# Shaping a minibinder for a Verrucomicrobiota protein

How does a small protein grip a surface that mixes greasy side chains, exposed backbone and charges of both signs? Nonpolar groups need covering, while any polar group taken out of water needs a new partner. That is the problem posed by our target, a putative restriction endonuclease domain-containing protein from a Verrucomicrobiota bacterium. Every structure and outcome here comes from computation, and nothing has been measured.

The target sequence, possibly a single domain, is: METIATLEKAVVGADSGRRYTYDELLAEMPESNLPCELWDGEVITSPTPSFHHQQLVARFSYRLYEWVSKQKLGKVVTGPIDMVLSAHRVMQPDVAFVAKDRLSIIGRSINGPVDLAVEIISLGGRDRDRLQKRDLYEQYGVQEFWLVDPEAQTVEVLCLEQGRYQLHARFTLGQNATSRLLPGFEMPVTVLFQGEV

The starting 90-residue binder is: HRSYDRMLRQVRIRAMRMARARGLSPQQQRVVLFLFRLMRRSRYSGTVEEDGDWIRFRFEDDGEADEDEFVERLNAFLEKLIRALWRRRQ

Predicted complex (target, then binder):
Amino acid sequence: METIATLEKAVVGADSGRRYTYDELLAEMPESNLPCELWDGEVITSPTPSFHHQQLVARFSYRLYEWVSKQKLGKVVTGPIDMVLSAHRVMQPDVAFVAKDRLSIIGRSINGPVDLAVEIISLGGRDRDRLQKRDLYEQYGVQEFWLVDPEAQTVEVLCLEQGRYQLHARFTLGQNATSRLLPGFEMPVTVLFQGEV
Amino acid sequence: HRSYDRMLRQVRIRAMRMARARGLSPQQQRVVLFLFRLMRRSRYSGTVEEDGDWIRFRFEDDGEADEDEFVERLNAFLEKLIRALWRRRQ
């Protein structure tokens, strides 16, 4: 079984300058999750989340946690949380679900791809969130990816099939967003974006 | 050496004072402190690359720089970082 350090050695052959590993970053932040992501060994900051962004996180996570707990399906967590995909790749989903048969990946950080990831698009990061995060989650085997767009007020759900994301559905106001991974889970889109009142 | 440690402490104090004066969020201030610590340990030269709302930091081994040169480059990097974060505080 290879360690993260062994995987780092296998990857370091790239010619793009010095590439930090998660262990190197963690040595400087032993008490908390990173204030950044690690993309192919480069340090990336994201925008400071707005109140609205965090309100969407809270609403989504509440309904997901309630369903998952009731059905005893696994664990739900909100960011910031380090999801370590390789020695050189650490991502921080806004909301994540890990299935009960995969709880062994949960430690100080999440050591491997979560089963369901939610990303709430920031206003300035729309193309990066939609395109680059989609490709990375697909590459590392995140089974289901939820893309929440506050500006468009839409929810897109992508499901991994034979190594490729396929669109499950795109949901708008007045619809209930559904999960393929979690049959019976519903996220009412109007409630997500506008609240219960 | 004591002089070098003092210079690095002054770099940190100056950067954090600047970040607070510019009104950077607590999260952004954590980024500044984190990168100071990382570069101090590694002795790497860094560049700040802006890509939409994201900031990417590219690093190179700066093994030929003496302590004074590294301190100067670290100061310059943190100033660029703080300006990039300031533009994104909204």

The binder's second helix lies against target Leu25, Glu28, Met29 and Pro35, while its second strand pairs with target backbone at Thr45, Val43 and Arg18. Mutations are always in the binder, and each step is compared with the baseline, the best design so far.

## R30K, L38F and M39L

With R30K, L38F and M39L, predicted affinity is lower. In the baseline helix, Arg30 hydrogen-bonds to target Ser32 and the Asn33 backbone, Leu38 rests against target Tyr20, Leu25 and Glu28, and Met39 has no lasting contact. The variant cannot be placed reliably, so we cannot tell which change matters.

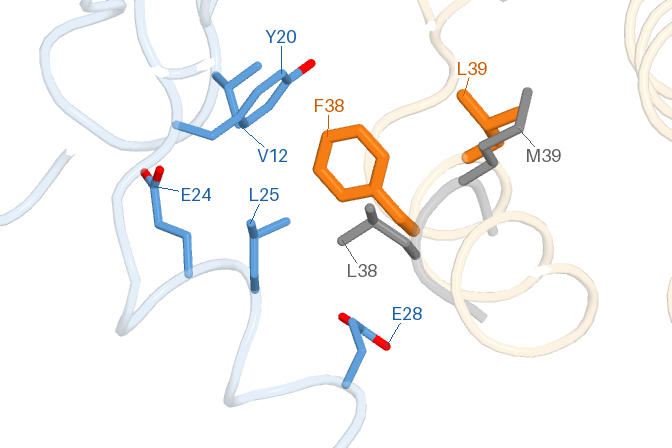
L38F and M39L near target Tyr20, Leu25 and Glu28, with old side chains gray, new ones orange and target residues blue. Each close-up shows one of several predicted models, with close polar atoms joined by dashes; the discussion ignores those that don't recur across predictions.

## Y44W

Y44W, in the binder's first strand, leaves predicted affinity about the same. Tryptophan covers target Arg18 and Tyr20 as tyrosine does but drops the hydrogen bond to Arg18, suggesting that this bond contributes little.

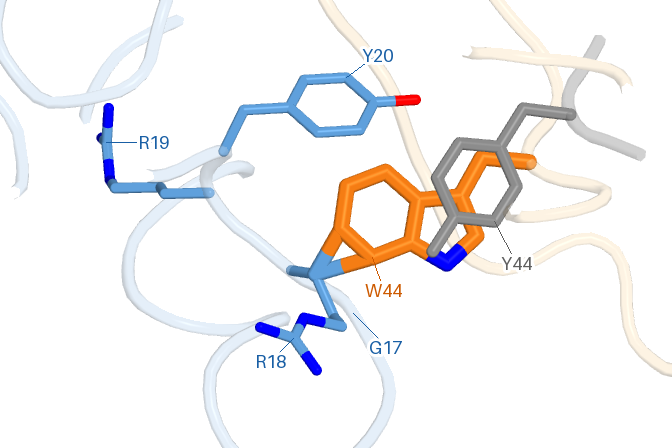
Y44W beside target Arg18 and Tyr20.

## L35A, L38V and D53H

The combination of L35A, L38V and D53H ranks about level with the baseline. Ala35 gives up a marginal contact with target Val43, and the smaller Val38 keeps leucine's partners. In a binder loop, His53 reaches beyond target Pro47 to Gly124 and Gly125, with no net benefit for the set.

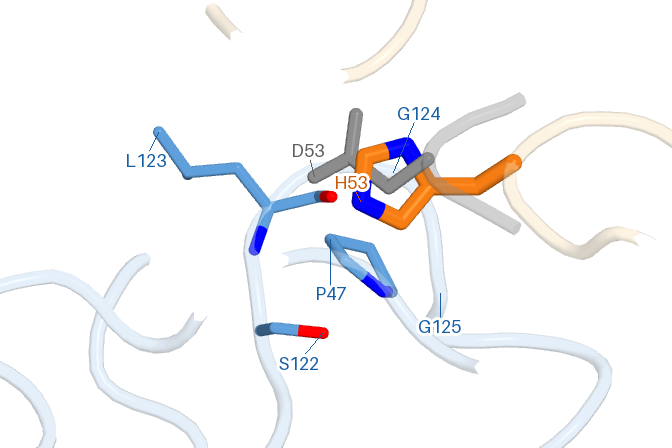
D53H near target Pro47, Gly124 and Gly125.

## S25P, D53E and E60R

S25P, D53E and E60R together make little difference to predicted affinity. Binder Pro25 trades serine's hydrogen bond to target Thr48 for nonpolar contact. Glu53 stays on target Pro47 but brings its negative charge near Asp129, and binder position 60 still only grazes target Arg18.

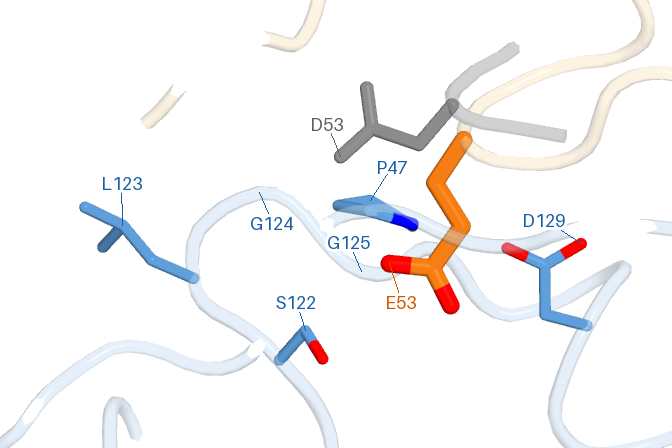
D53E near target Pro47 and Asp129.

## R30I, Y44L and D53A

A variant carrying R30I, Y44L and D53A is predicted to bind more weakly. It removes the polar groups that bond to target Ser32, Asn33 and Arg18, and shortens the side chain on target Pro47. No dependable binding geometry emerges, leaving the cause open.

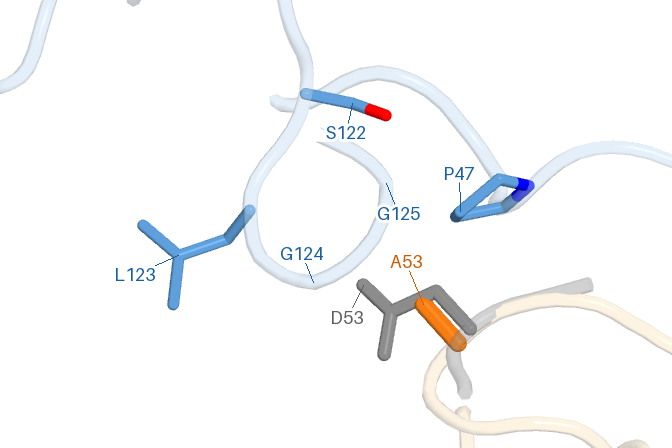
D53A near target Pro47.

## R41K

R41K is essentially neutral in the ranking. Binder Arg41, on the helix, only brushes target Glu28, whereas lysine forms a salt bridge with it. Perhaps the attraction merely repays the cost of displacing water.

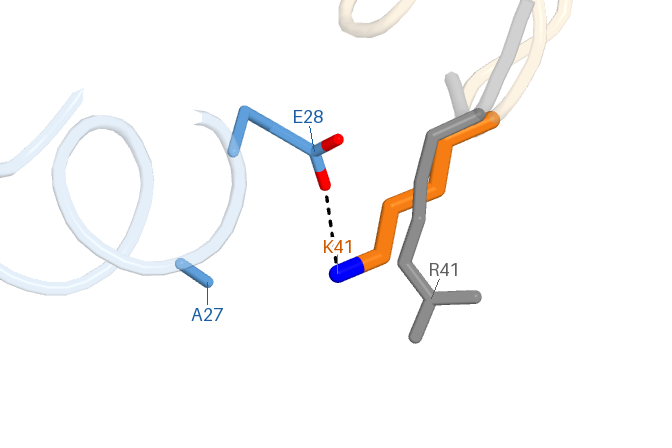
R41K beside target Glu28.

## F57Y

F57Y is expected to enhance affinity greatly, and it becomes the baseline. This second-strand residue keeps its backbone pairing with target Val43 and its contact with Val43 and Thr45. Tyrosine adds contact with target Ile44 and a hydrogen bond to Thr45. Giving that polar side chain a partner plausibly helps in this setting, though binder Trp54 also shifts onto target Trp39.

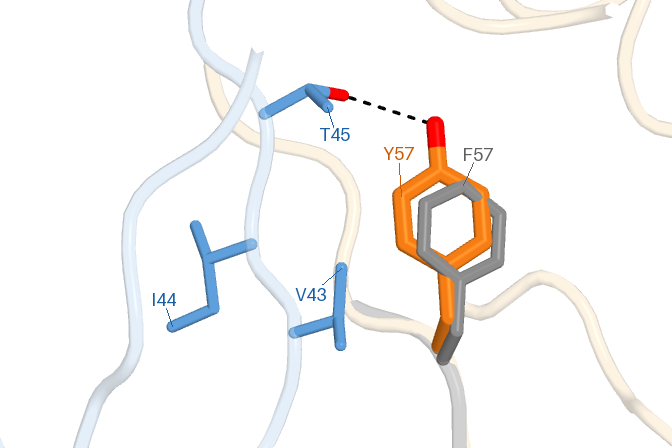
F57Y against target Val43, Ile44 and Thr45.

## R30Q, F34W and R37L

Together, R30Q, F34W and R37L rank worse. Binder Trp34 keeps phenylalanine's partners, reaches target Val43 and bonds to the target's Leu25 backbone, while Leu37 stays against target Glu28. Gln30, however, loses arginine's hydrogen bonds to target Ser32 and Asn33. That loss is a reasonable suspect, but it is not tested alone.

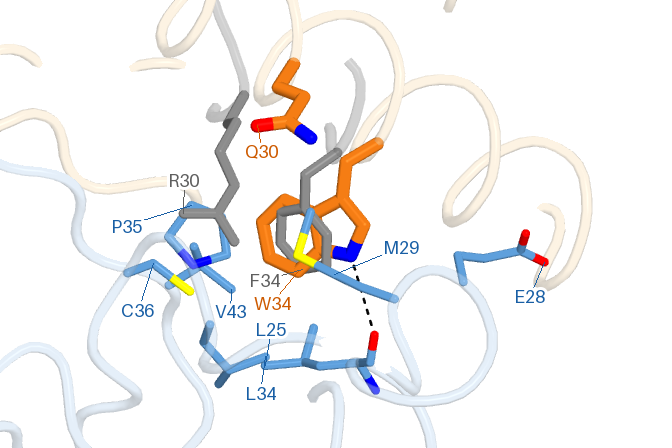
F34W and R30Q with target Leu25, Met29, Pro35 and Val43.

## F34L, I55L and F59A

With F34L, I55L and F59A, the design is predicted to bind more tightly, and all three are carried forward. Binder Leu34 retains target Leu25, Met29 and Pro35 but releases Glu28 and Cys36. On the strand, Leu55 and Ala59 preserve their backbone bonds, with Ala59 touching target Arg18 and Tyr20 and giving up Val43.

Binder Arg30 and Leu33 now reach target Met29, and Gln27 reaches Pro35. Smaller side chains may let the helix settle better, although no single mutation can take the credit.

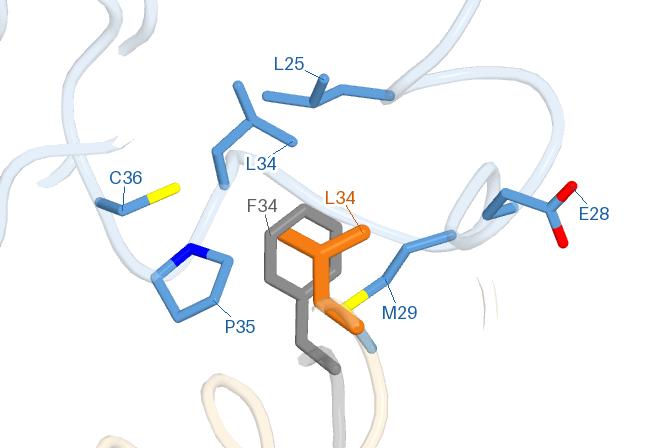
F34L among target Leu25, Met29 and Pro35.

## Q28S, L34V and R41K

Predicted affinity drops with Q28S, L34V and R41K. Binder position 28 remains peripheral, and Lys41 keeps the salt bridge to target Glu28 that arginine makes in this baseline. Val34 holds target Met29 but loses Leu25 and Pro35. Valine is probably too short to span this nonpolar patch, and new hydrogen bonds elsewhere do not rescue the variant.

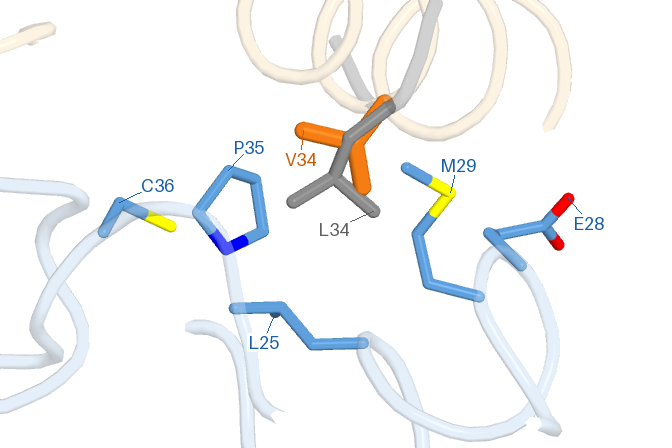
L34V with target Leu25, Met29 and Pro35.

## V31Y, R58N and D61H

V31Y, R58N and D61H rank far worse. Binder Val31 sits against target Pro35 and Thr45, Arg58 forms a salt bridge with target Glu42, and Asp61 skims target Ser16. Tyrosine could crowd the first site, and asparagine removes the charge at the second, but without a credible model of the complex both explanations are tentative.

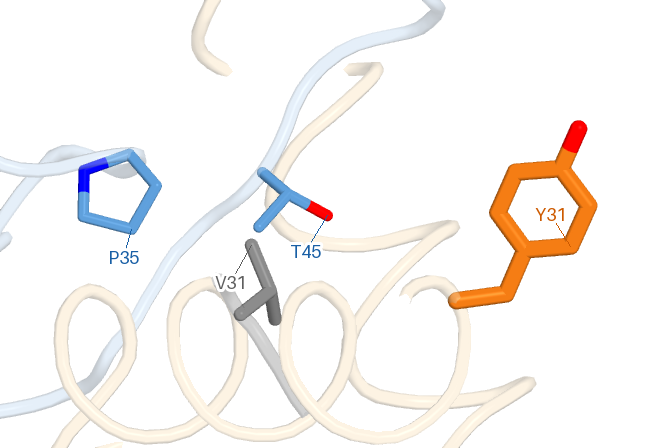
V31Y laid onto the earlier design's pose, beside target Pro35 and Thr45.

## L34R

On its own, L34R is expected to reduce affinity sharply. Arginine still touches target Leu25 and Met29, but leaves Pro35 and bonds to the backbone of Met29 and Glu31. The binder shifts, and its Arg30 abandons target Ser32, Asn33 and Pro35 for Glu31. A charged group seems poorly suited to this greasy patch, even when it finds hydrogen bonds.

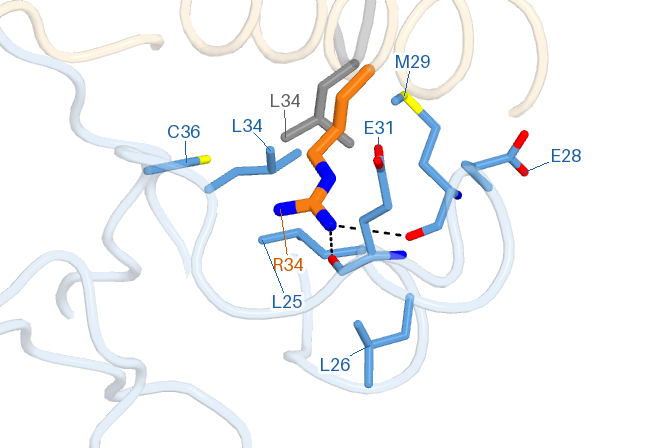
L34R near target Leu25, Met29 and Glu31.

## A84V

Predicted affinity hardly moves with A84V. Neither residue at this position in the binder's third helix makes a persistent target contact, and small rearrangements elsewhere have no net effect.

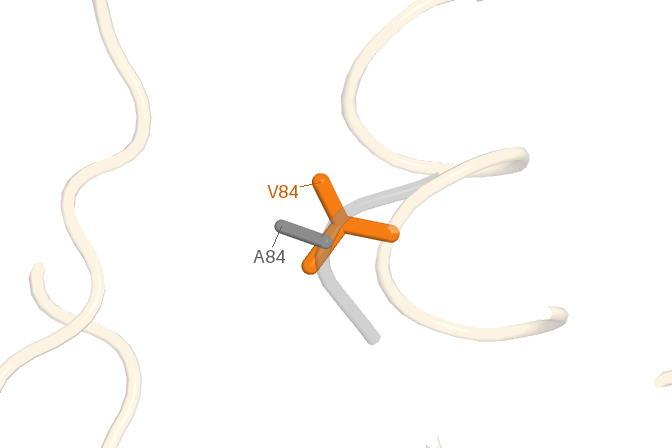
A84V, with no target residue close enough to be drawn.

## Y44T

Y44T ranks better and joins the baseline. By now, binder Tyr44 only leans on target Arg18. Threonine keeps that contact and adds a hydrogen bond to target Tyr20. Since tryptophan brought no gain earlier, a well-placed hydroxyl appears more useful here than a large ring.

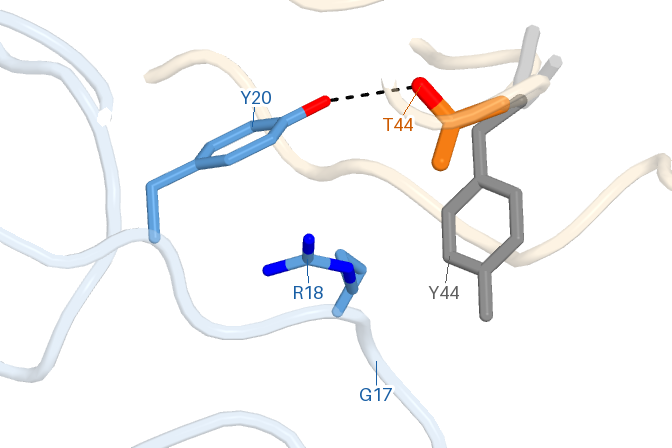
Y44T beside target Arg18 and Tyr20.

## R56H

Predicted affinity is lower with R56H. Binder Arg56 lies along target Ile44 and Glu42 and forms a salt bridge with the latter. Histidine, shorter and mostly uncharged, keeps only Ile44, so the lost interaction with Glu42 is the likely cause.

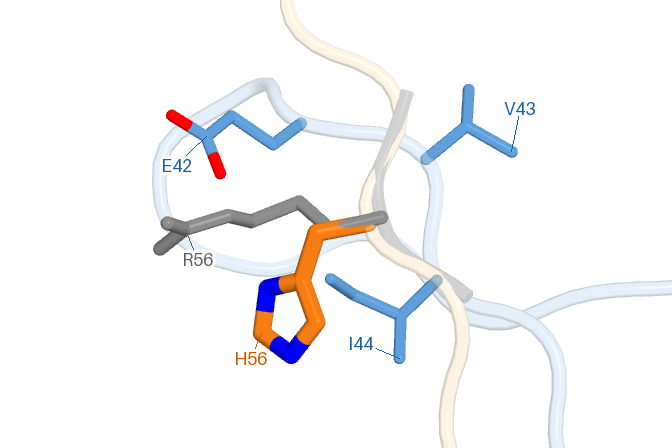
R56H near target Glu42 and Ile44.

## R58W

The R58W variant is predicted to bind much more weakly. Binder Arg58 also pairs with target Glu42, and tryptophan replaces its flexible, positive side chain with a bulky neutral one. The modelled placement becomes unreliable. Lost charge would also fit the result for the set containing R58N, though bulk may contribute.

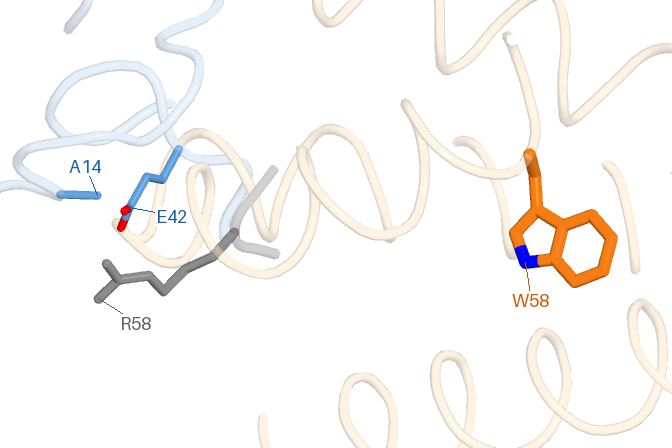
R58W laid onto the earlier design's pose, near target Ala14 and Glu42.

## D51E, Y57V and E60Y

Predicted affinity is higher with D51E, Y57V and E60Y, which enter the baseline together. Binder Glu51 preserves the salt bridge to target Arg128, and Tyr60 only skirts target Ser16 and Arg18. Val57 keeps both backbone pairing and side-chain contact with target Val43.

Tyr57 had already lost its bond to target Thr45 in the preceding baseline, which may be why valine, a good strand former, can replace it. Binder Ser25 and Trp54 gain hydrogen bonds to target Thr48 and Asp129, but the benefit cannot be assigned to one mutation.

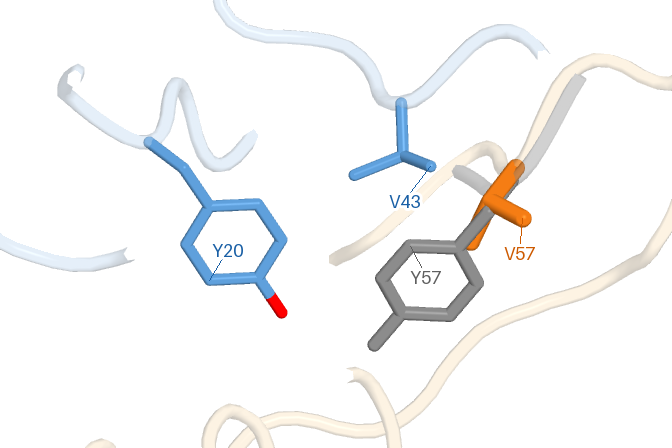
Y57V near target Tyr20 and Val43.

## W54I

W54I ranks much like the baseline and is not kept. Isoleucine, on the binder's second strand, retains target Trp39 and Ile44 and picks up Arg128, while losing Ser46, Lys133 and the bond to Asp129. Covering the nonpolar pair may be sufficient.

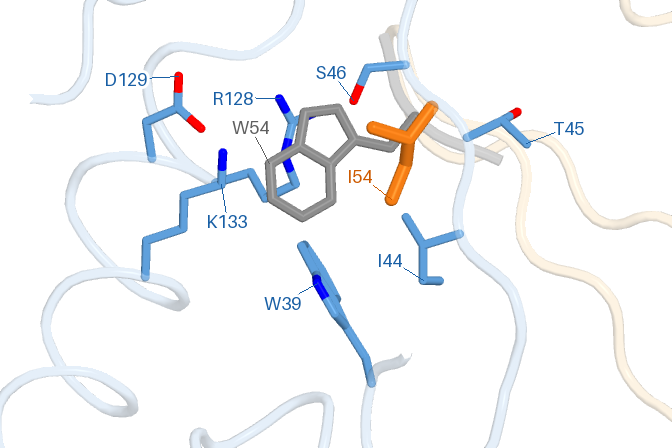
W54I among target Trp39, Ile44, Arg128 and Asp129.

## What this target asks of a binder

The best design carries F34L, Y44T, D51E, I55L, F57V, F59A and E60Y relative to the start. It ranks far better than that design and has a confidently modelled interface.

Its sequence is: HRSYDRMLRQVRIRAMRMARARGLSPQQQRVVLLLFRLMRRSRTSGTVEEEGDWLRVRAYDDGEADEDEFVERLNAFLEKLIRALWRRRQ

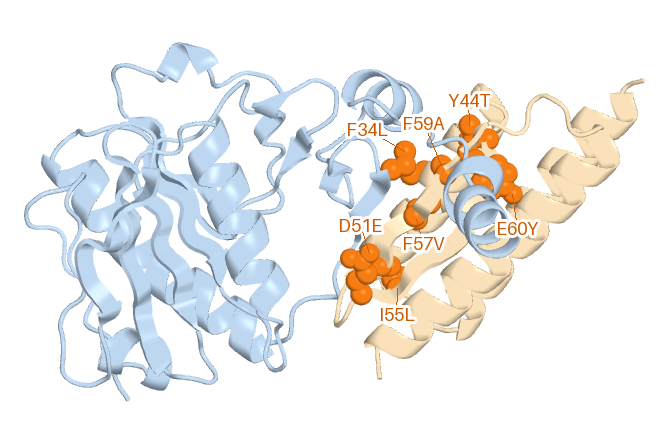
The whole final complex, with the target pale blue, the binder pale orange and side chains that differ from the start as orange spheres.

The predictions favor a binder strand whose positions 55, 57 and 59 pair with target backbone at Thr45, Val43 and Arg18. Between them, arginines at 56 and 58 face target Glu42, and replacing either lowers predicted affinity. The side chain at 57 depends on context: tyrosine helps greatly early on, yet valine serves in the best design. Binder position 54 accepts tryptophan or isoleucine over target Trp39 and Ile44, threonine at 44 suits target Tyr20, and an acid at 51 meets target Arg128.

On the helix, the models favor leucine at binder position 34, spanning target Leu25, Met29 and Pro35, with compact nonpolar residues at 31 and 38. Arg30, bonded to target Ser32 and Asn33, seems worth keeping, although it is only ever replaced alongside other mutations. The predictions argue against a positive charge at 34, probably against a shorter side chain there, and against neutral residues opposite target Glu42. Extra contacts alone do not assure a higher predicted affinity.